The target is a helix-turn-helix gluconate operon transcriptional repressor from Actinomyces, or possibly one domain of it.

Target sequence: MLTVDVSGRTPPFEQIRDQLRAQIVAGDLDVGTRLPSVRRLAADLGVAPGTVARAYRELEQAGLVRTNRRTGTIVAPPAAVGGRSAAEFAAYCVAGMRGLGLTDEQIVAAVQDCLRRDPRPPTDLGT

Starting minibinder, 87 residues: SRNERSIGIFAEEARKILSLMGDTEDGRKAIRELEEIYKEAIRKGLTLKEFYYAVLKLFLKLKRQGLIDSRIMDLFFNAFYLIRKAQ

Structure prediction before any mutation:
């Protein structure tokens, strides 16, 4: 259940983003749950579609959801939840890739491909 | 009870996270508010999830006031996630 106070001090996109994150973390929205389309949720909440799109984009940037052309936006595994150690996250990813049937060599190759395509996250390069 | 034990564990993690605000007046006040939320949760027999949402209200208030940032919020969310998965 999402609510938006359009007259309040907090921007509507932030209200939507924070409520969805809270529900994902609590398990009220389990991994694999499909979120409503941007257009449908915007209509349901009485906000502009761009407002919902921004909230979904920020959730995806945080790793909480993934957008797929076929399935829409789906709650992702908790890889982006802060505070998790690198080792714990790596173990989680390895287990998932083994569940897909990847061998150890394929897992290493997949990680190396990922690093080549998406190197170090953007930082302030003005220094 | 198992529920009360989980609430106690999450309360202690939340307290550690709030201690990152430093030994300031605002930090001490936040910890006192957390302690009151915990006492009420035990008295009312709240579930772990109900306690989580009550503490979340406190953290979001602190964020709106500029007293904590998104990094602290990430620690809060991760702490609860780990406790929930341990059950």
């Amino acid at each position: 259940m999402l609510t938006v106070d359009v007259s309040g001090r907090t921007p509507p996109f932030e209200q939507i983003r924070d409520q969805l994150r809270a529900q994902i973390v609590a398990g009220d929205l389990d991994v694999g749950t499909r979120l409503p389309s941007v257009r449908r949720l915007a209509a349901d909440l009485g906000v502009a579609p761009g407002t919902v799109a921004r909230a979904y984009r920020e959730l995806e940037q945080a790793g909480l959801v993934r957008t797929n052309r076929r399935t829409g936006t789906i709650v992702a595994p908790p890889a982006a939840v802060g505070g998790r150690s690198a080792a714990e996250f790596a173990a989680y990813c390895v287990a998932g890739m083994r569940g897909l049937g990847l061998t150890d060599e394929q897992i290493v190759a997949a990680v190396q491909d990922c690093l080549r395509r998406d190197p170090r996250p953007p930082t302030d390069l003005g220094t | 009870s198992r529920n009360e034990r989980s609430i106690g564990i999450f309360a202690e993690e939340a307290r550690k996270i709030l201690s990152l605000m430093g030994d300031t007046e605002d930090g001490r006040k936040a910890i006192r508010e957390l302690e009151e939320i915990y006492k009420e949760a035990i008295r009312k027999g709240l579930t772990l999830k109900e306690f989580y949402y009550a503490v979340l209200k406190l953290f979001l208030k602190l964020k709106r006031q500029g007293l904590i940032d998104s990094r602290i919020m990430d620690l809060f969310f991760n702490a609860f996630y780990l406790i929930r998965k341990a059950q």

The site centres on a target helix running from E14 to A26. Its earlier turns carry charged residues (E14, R17, D18, R21), its later turns carry small nonpolar ones (A22, V25, A26), and the acidic D28 follows in a loop. The binder faces it with helices 3 and 4. All structures and effects on binding here are computed judgments about a modelled interface, not measurements. Each round alters the parent sequence, meaning the best design so far.

Q: What is N78S likely to do to binding?

A: Likely nothing. On binder helix 4, N78 only grazes target V81, and in a shifted pose the serine only grazes target R84 and Y92. Neither side chain appears to contribute much here, and the parent sequence stays.

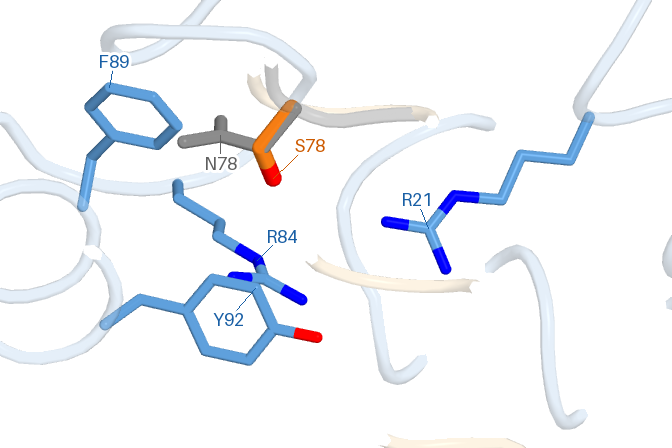
N78S near target R21, R84, F89 and Y92, with the old side chain gray, the new one orange and target residues blue. Dashes in these pictures mark polar contacts in a single prediction; the description keeps to bonds found in a majority of the models.

Q: Does Y52V make this binder stickier to the target?

A: No, it is predicted to be far less sticky. Y52, on binder helix 3, lies against target V25 and A26 and hydrogen bonds to the backbone of A22. With valine, no reliable pose emerges, probably because its short side chain cannot cover this nonpolar patch as a ring does.

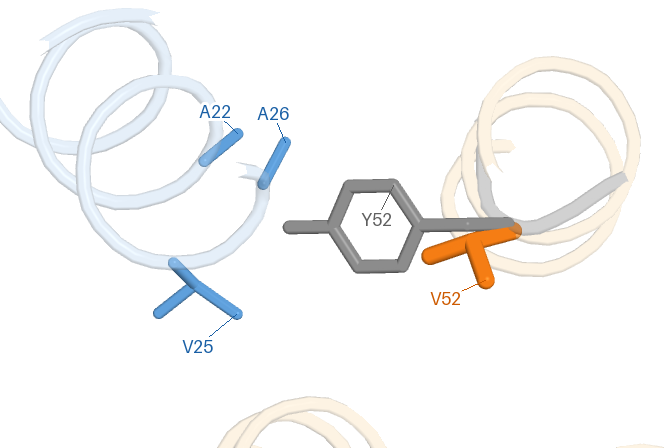
Y52V beside target A22, V25 and A26.

Q: Does the variant with L60M and R71K still hold onto the target as well as before?

A: Yes, and it is predicted to hold even better. On binder helix 3, L60 just brushes target D18, whereas the longer, flexible methionine packs against it. Position 71, on helix 4, has no consistent contact either way. The pose shifts, bringing binder Y52 against target A22 and binder K85 into a salt bridge with target E88. Methionine's reach is a plausible explanation, but neither replacement is tested alone. Both enter the parent sequence.

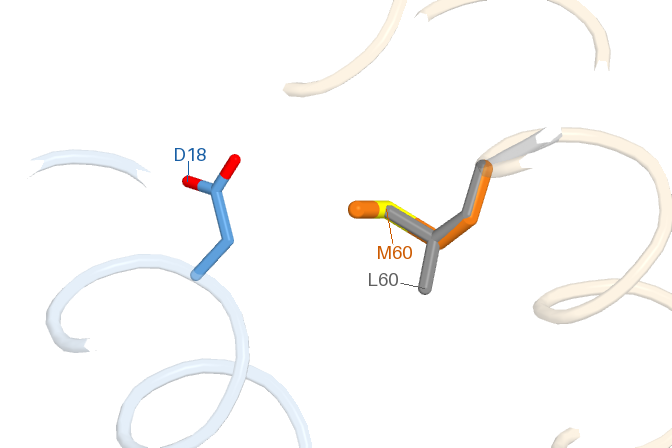
L60M beside target D18.

Q: In which direction do K49N and R84M together push binding?

A: Sharply downward, by prediction. Binder K49, on helix 3, forms a salt bridge with target D28, while binder R84, on helix 4, hydrogen bonds to the backbone of target V25 and rests on A26. The variant cannot be placed with confidence. Disturbing two polar anchors at one end of the site may be too much, though this round cannot separate their effects.

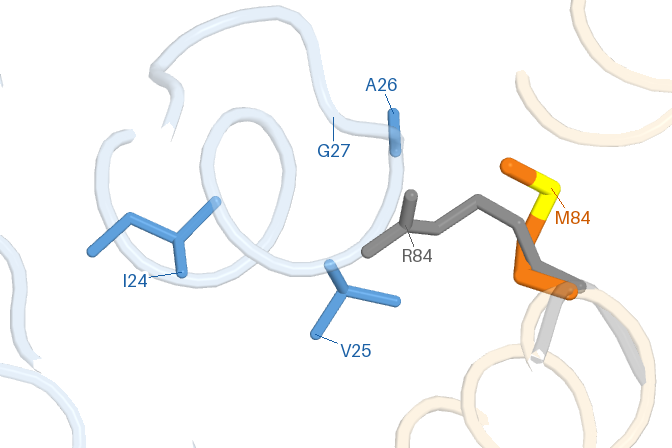
R84M beside target I24, V25, A26 and G27.

Q: What is Y52T likely to do to binding?

A: Likely diminish it greatly. Binder Y52 now covers target A22, V25 and A26 and keeps its backbone hydrogen bond, but threonine leaves no dependable pose. A small polar residue fares as poorly as the small nonpolar valine, suggesting that the position needs a large side chain.

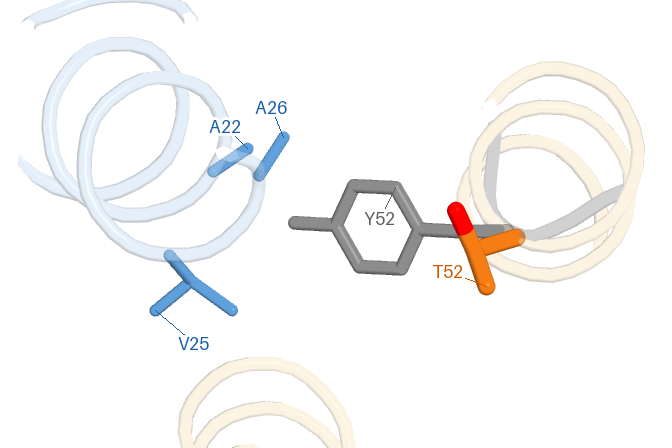
Y52T beside target A22, V25 and A26.

Q: Do F77I and R84Y make the binder stickier?

A: No, far less sticky in the modelling. F77, on binder helix 4, sits against target R21, A22 and V25, and binder R84 holds the backbone of V25. The variant has no trustworthy pose. Isoleucine offers less surface than phenylalanine, and tyrosine lacks arginine's flexible, charged tip, so either or both could be responsible.

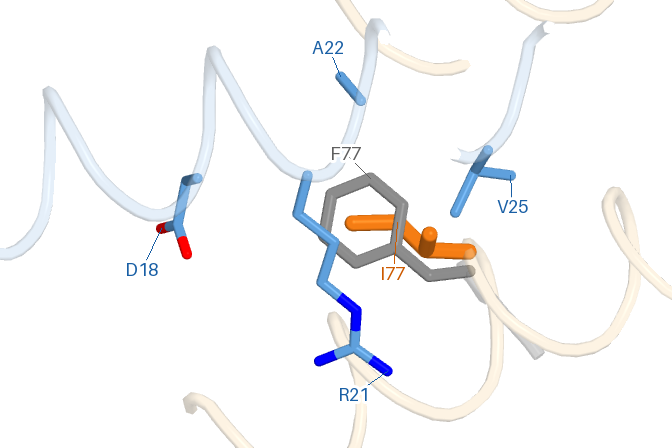
F77I beside target D18, R21, A22 and V25.

Q: Does the L56F variant still hold onto the target as well as before?

A: Yes, and its computed hold is even better. L56, on binder helix 3, scarcely reaches target A22, but phenylalanine packs against it. Binder Y53 also gains contact with A22, although the salt bridge from binder K85 to target E88 disappears. Alanine's tiny side chain seems to leave room that a ring fills well. L56F joins the parent sequence.

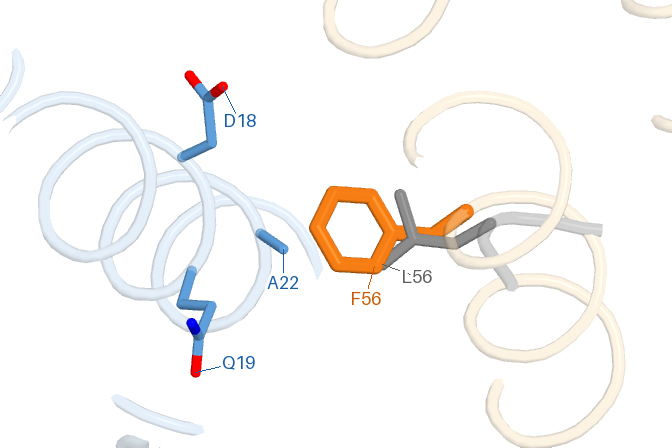
L56F beside target D18, Q19 and A22.

Q: In which direction does R84M alone push binding?

A: Downward, by prediction. Binder R84 hydrogen bonds to the backbone of target V25 and packs against A26, whereas methionine only skims V25. Backbone carbonyls at the end of a helix are often free to accept hydrogen bonds, and methionine's side chain cannot donate one, which probably explains the loss.

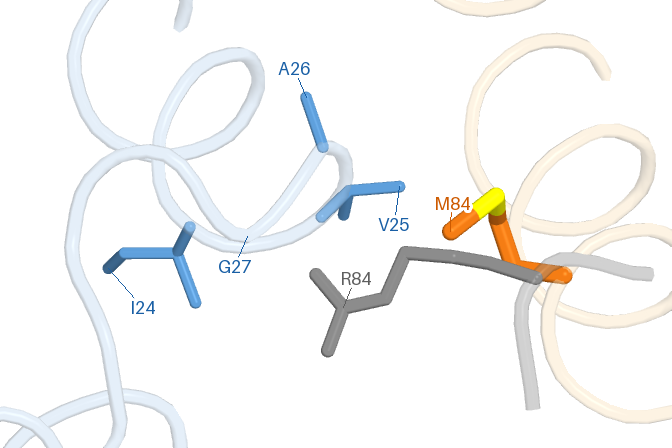
R84M near target I24, V25, A26 and G27.

Q: What is L82I likely to do to binding?

A: Likely nothing. On binder helix 4, L82 lightly touches target V81, while isoleucine packs against target Y92. This contact lies away from the main target helix and brings no evident benefit, so the parent sequence keeps leucine.

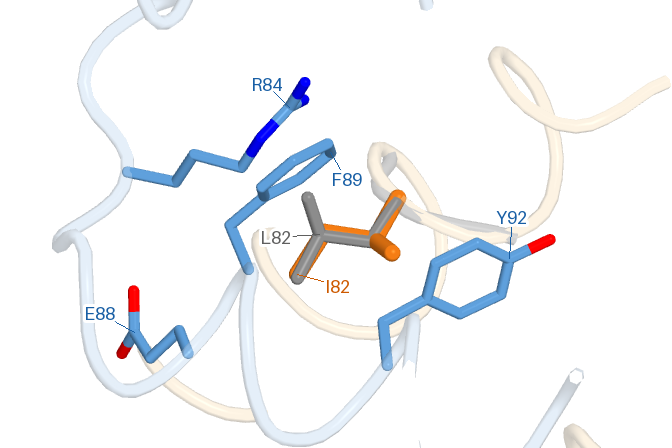
L82I near target R84, E88, F89 and Y92.

Q: Do Y53H and D74R make the binder stickier?

A: No, it is expected to be far less sticky. Y53, on binder helix 3, packs against target A22, A26 and D28 and hydrogen bonds to D28. D74, on helix 4, forms a salt bridge with target R21. No convincing pose survives the pair. Histidine has a shorter reach, and arginine would face another positive charge, so both are plausible causes.

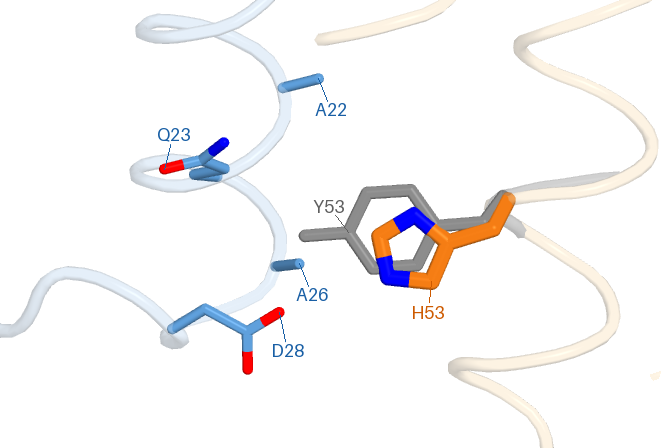
Y53H beside target A22, Q23, A26 and D28.

Q: Does the variant with K49N and L82F still hold on as well as before?

A: Yes, just as well, by prediction. Binder N49 trades the salt bridge with target D28 for hydrogen bonds to D28 and the backbone of A26. Binder F82 packs against target V81, F89 and Y92, where leucine hardly touched V81. Hydrogen bonds may substitute for the charge pair, or the added packing may offset a loss. Neither replacement is kept.

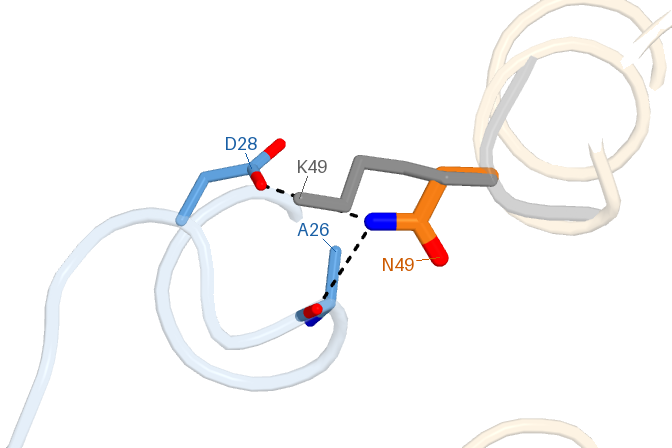
K49N beside target A26 and D28.

Q: In which direction do K63R and F77I push binding?

A: Predicted binding moves downward. K63, on binder helix 3, forms salt bridges with target E14 and D18. Arginine keeps the E14 bridge and reaches target T10 but gives up D18. Binder I77 still meets target R21 and V25 but loses A22, and packing along helix 3 rearranges. Looser coverage of the target helix may be the cause, but it cannot be assigned to one replacement.

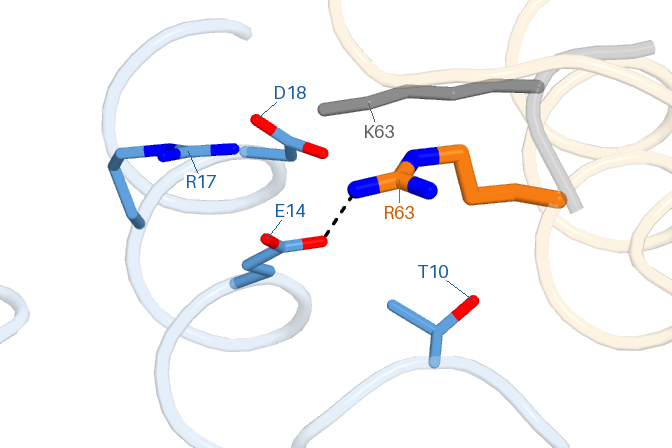
K63R beside target T10, E14, R17 and D18.

Q: What are F56A and F77N likely to do to binding?

A: Likely diminish it greatly. Both binder rings press on target A22, and F77 also covers R21 and V25. With a methyl group and a small polar amide in their places, no reliable pose remains, presumably because much of the nonpolar core of the interface is gone.

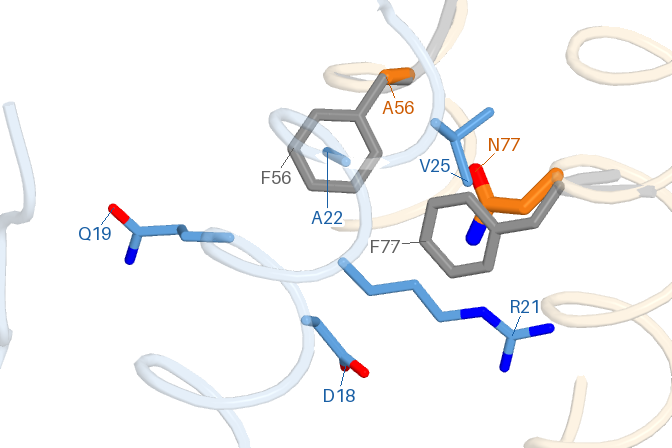
F56A and F77N beside target D18, Q19, R21, A22 and V25.

Q: Does D69N make the binder stickier?

A: No, it is computed to be about equally sticky. Position 69 lies in a binder loop, and neither residue makes lasting contact with the target. Its charge seems unimportant, and the parent sequence is unchanged.

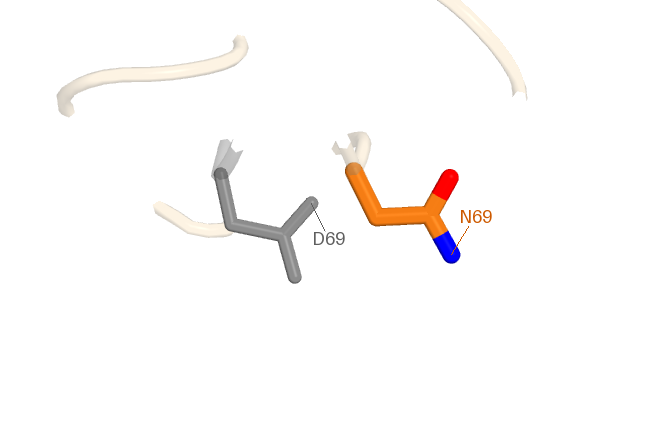
D69N, with no target residue close enough to be drawn.

Q: Does the Y53K variant still hold on as well as before?

A: No, its predicted hold is far weaker. Binder Y53 supplies both a flat surface against target A22 and A26 and a hydrogen bond to D28. Lysine could in principle pair with D28, yet the variant finds no credible pose. A complementary charge apparently cannot stand in for tyrosine.

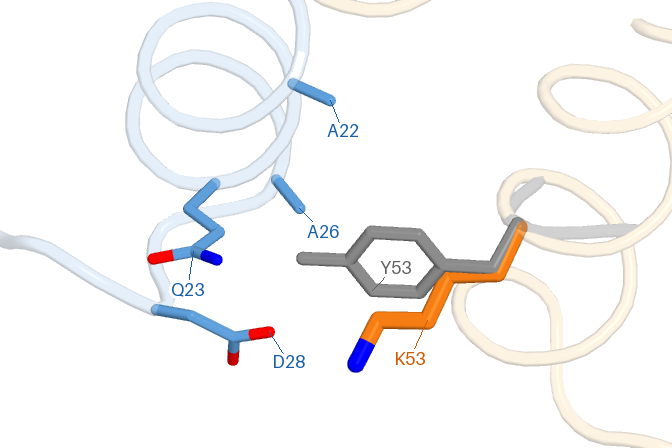
Y53K beside target A22, Q23, A26 and D28.

Q: In which direction does F56T push binding?

A: Downward, according to the prediction. Threonine scarcely reaches target A22, where phenylalanine packed, and binder K63 loses its salt bridge with target D18. Both leucine and threonine fall short of phenylalanine here, supporting the idea that this space needs filling.

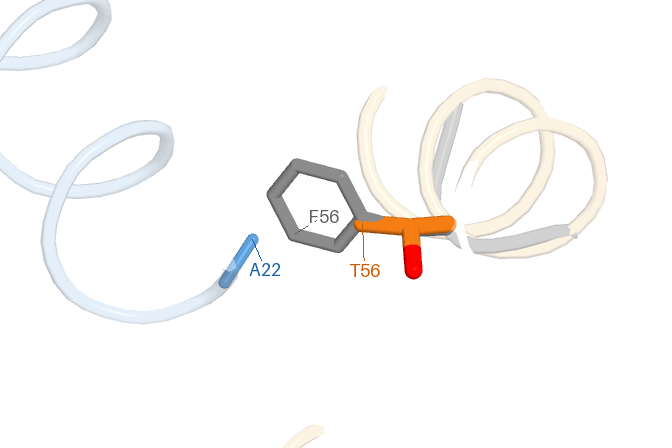
F56T beside target A22.

Q: What is S70D likely to do to binding?

A: Likely enhance it. On binder helix 4, S70 only brushes target E14 and R17, while aspartate forms a salt bridge with R17. It also sits near the negative charges of target E14 and D18, but the attraction appears to outweigh that repulsion. S70D enters the parent sequence.

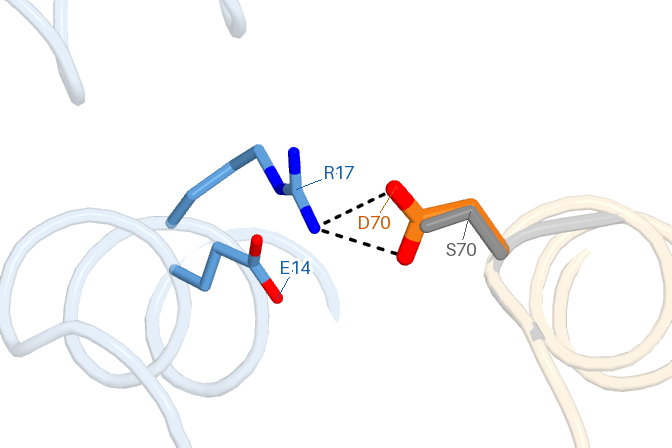
S70D beside target E14 and R17.

Q: Do Y52F and R64E make the binder stickier?

A: Yes, stickier by prediction. Binder F52 loses tyrosine's hydrogen bond but still covers target A22, V25 and A26, suggesting that the ring is what valine and threonine lacked. On binder helix 3, R64 only grazed target R9 and T10. Glutamate packs against G8 and R9 and hydrogen bonds to the backbone of R9 and T10 and the side chain of T10. A carboxylate suits these donors and avoids placing another positive charge beside R9.

The pose also shifts: binder F77 exchanges target V25 for D18, and binder N78 hydrogen bonds to target R21. The two replacements are not tested separately, so the gain belongs to the pair, and both are kept.

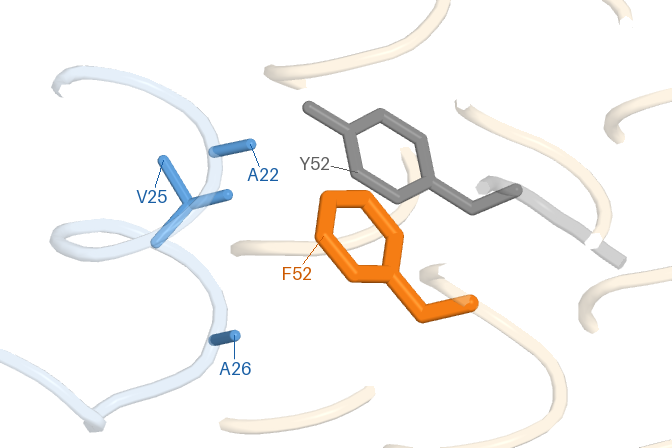
Y52F beside target A22, V25 and A26.

The best design overall carries Y52F, L56F, L60M, R64E, S70D and R71K. It is predicted to bind far better than the starting design, with a confidently modelled interface.

Final sequence: SRNERSIGIFAEEARKILSLMGDTEDGRKAIRELEEIYKEAIRKGLTLKEFFYAVFKLFMKLKEQGLIDDKIMDLFFNAFYLIRKAQ

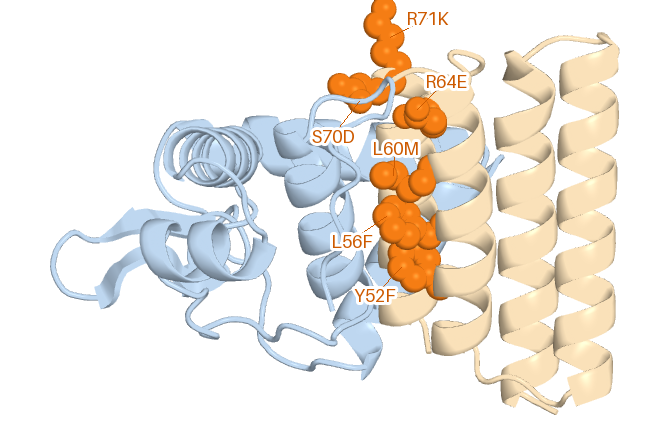
The whole final complex, with the target pale blue, the binder pale orange and side chains that differ from the start as orange spheres.

The predictions favor a binder that covers target A22, V25 and A26 with aromatic side chains: phenylalanine or tyrosine at binder position 52, tyrosine at 53 and phenylalanine at 56. Binder F77 and F80 complete this cluster, though F77 is replaced only alongside other residues and F80 is never varied. Nearby, binder M60 rests on target D18.

Around that core, the favored designs place matching polar groups. Binder D70 and D74 pair with target R17 and R21, binder K63 pairs with target E14 and D18, and binder E64 accepts hydrogen bonds from the target loop at R9 and T10. At the other end, binder R84 donates a hydrogen bond to the backbone of target V25, and binder K49 meets target D28, where asparagine may also serve.

The predictions argue against small residues at binder positions 52 and 56, lysine at 53 and methionine at 84. Paired replacements also suggest caution about shrinking F77 or reversing the charge of D74, while the changes tried at 69, 78 and 82 offer no predicted gain.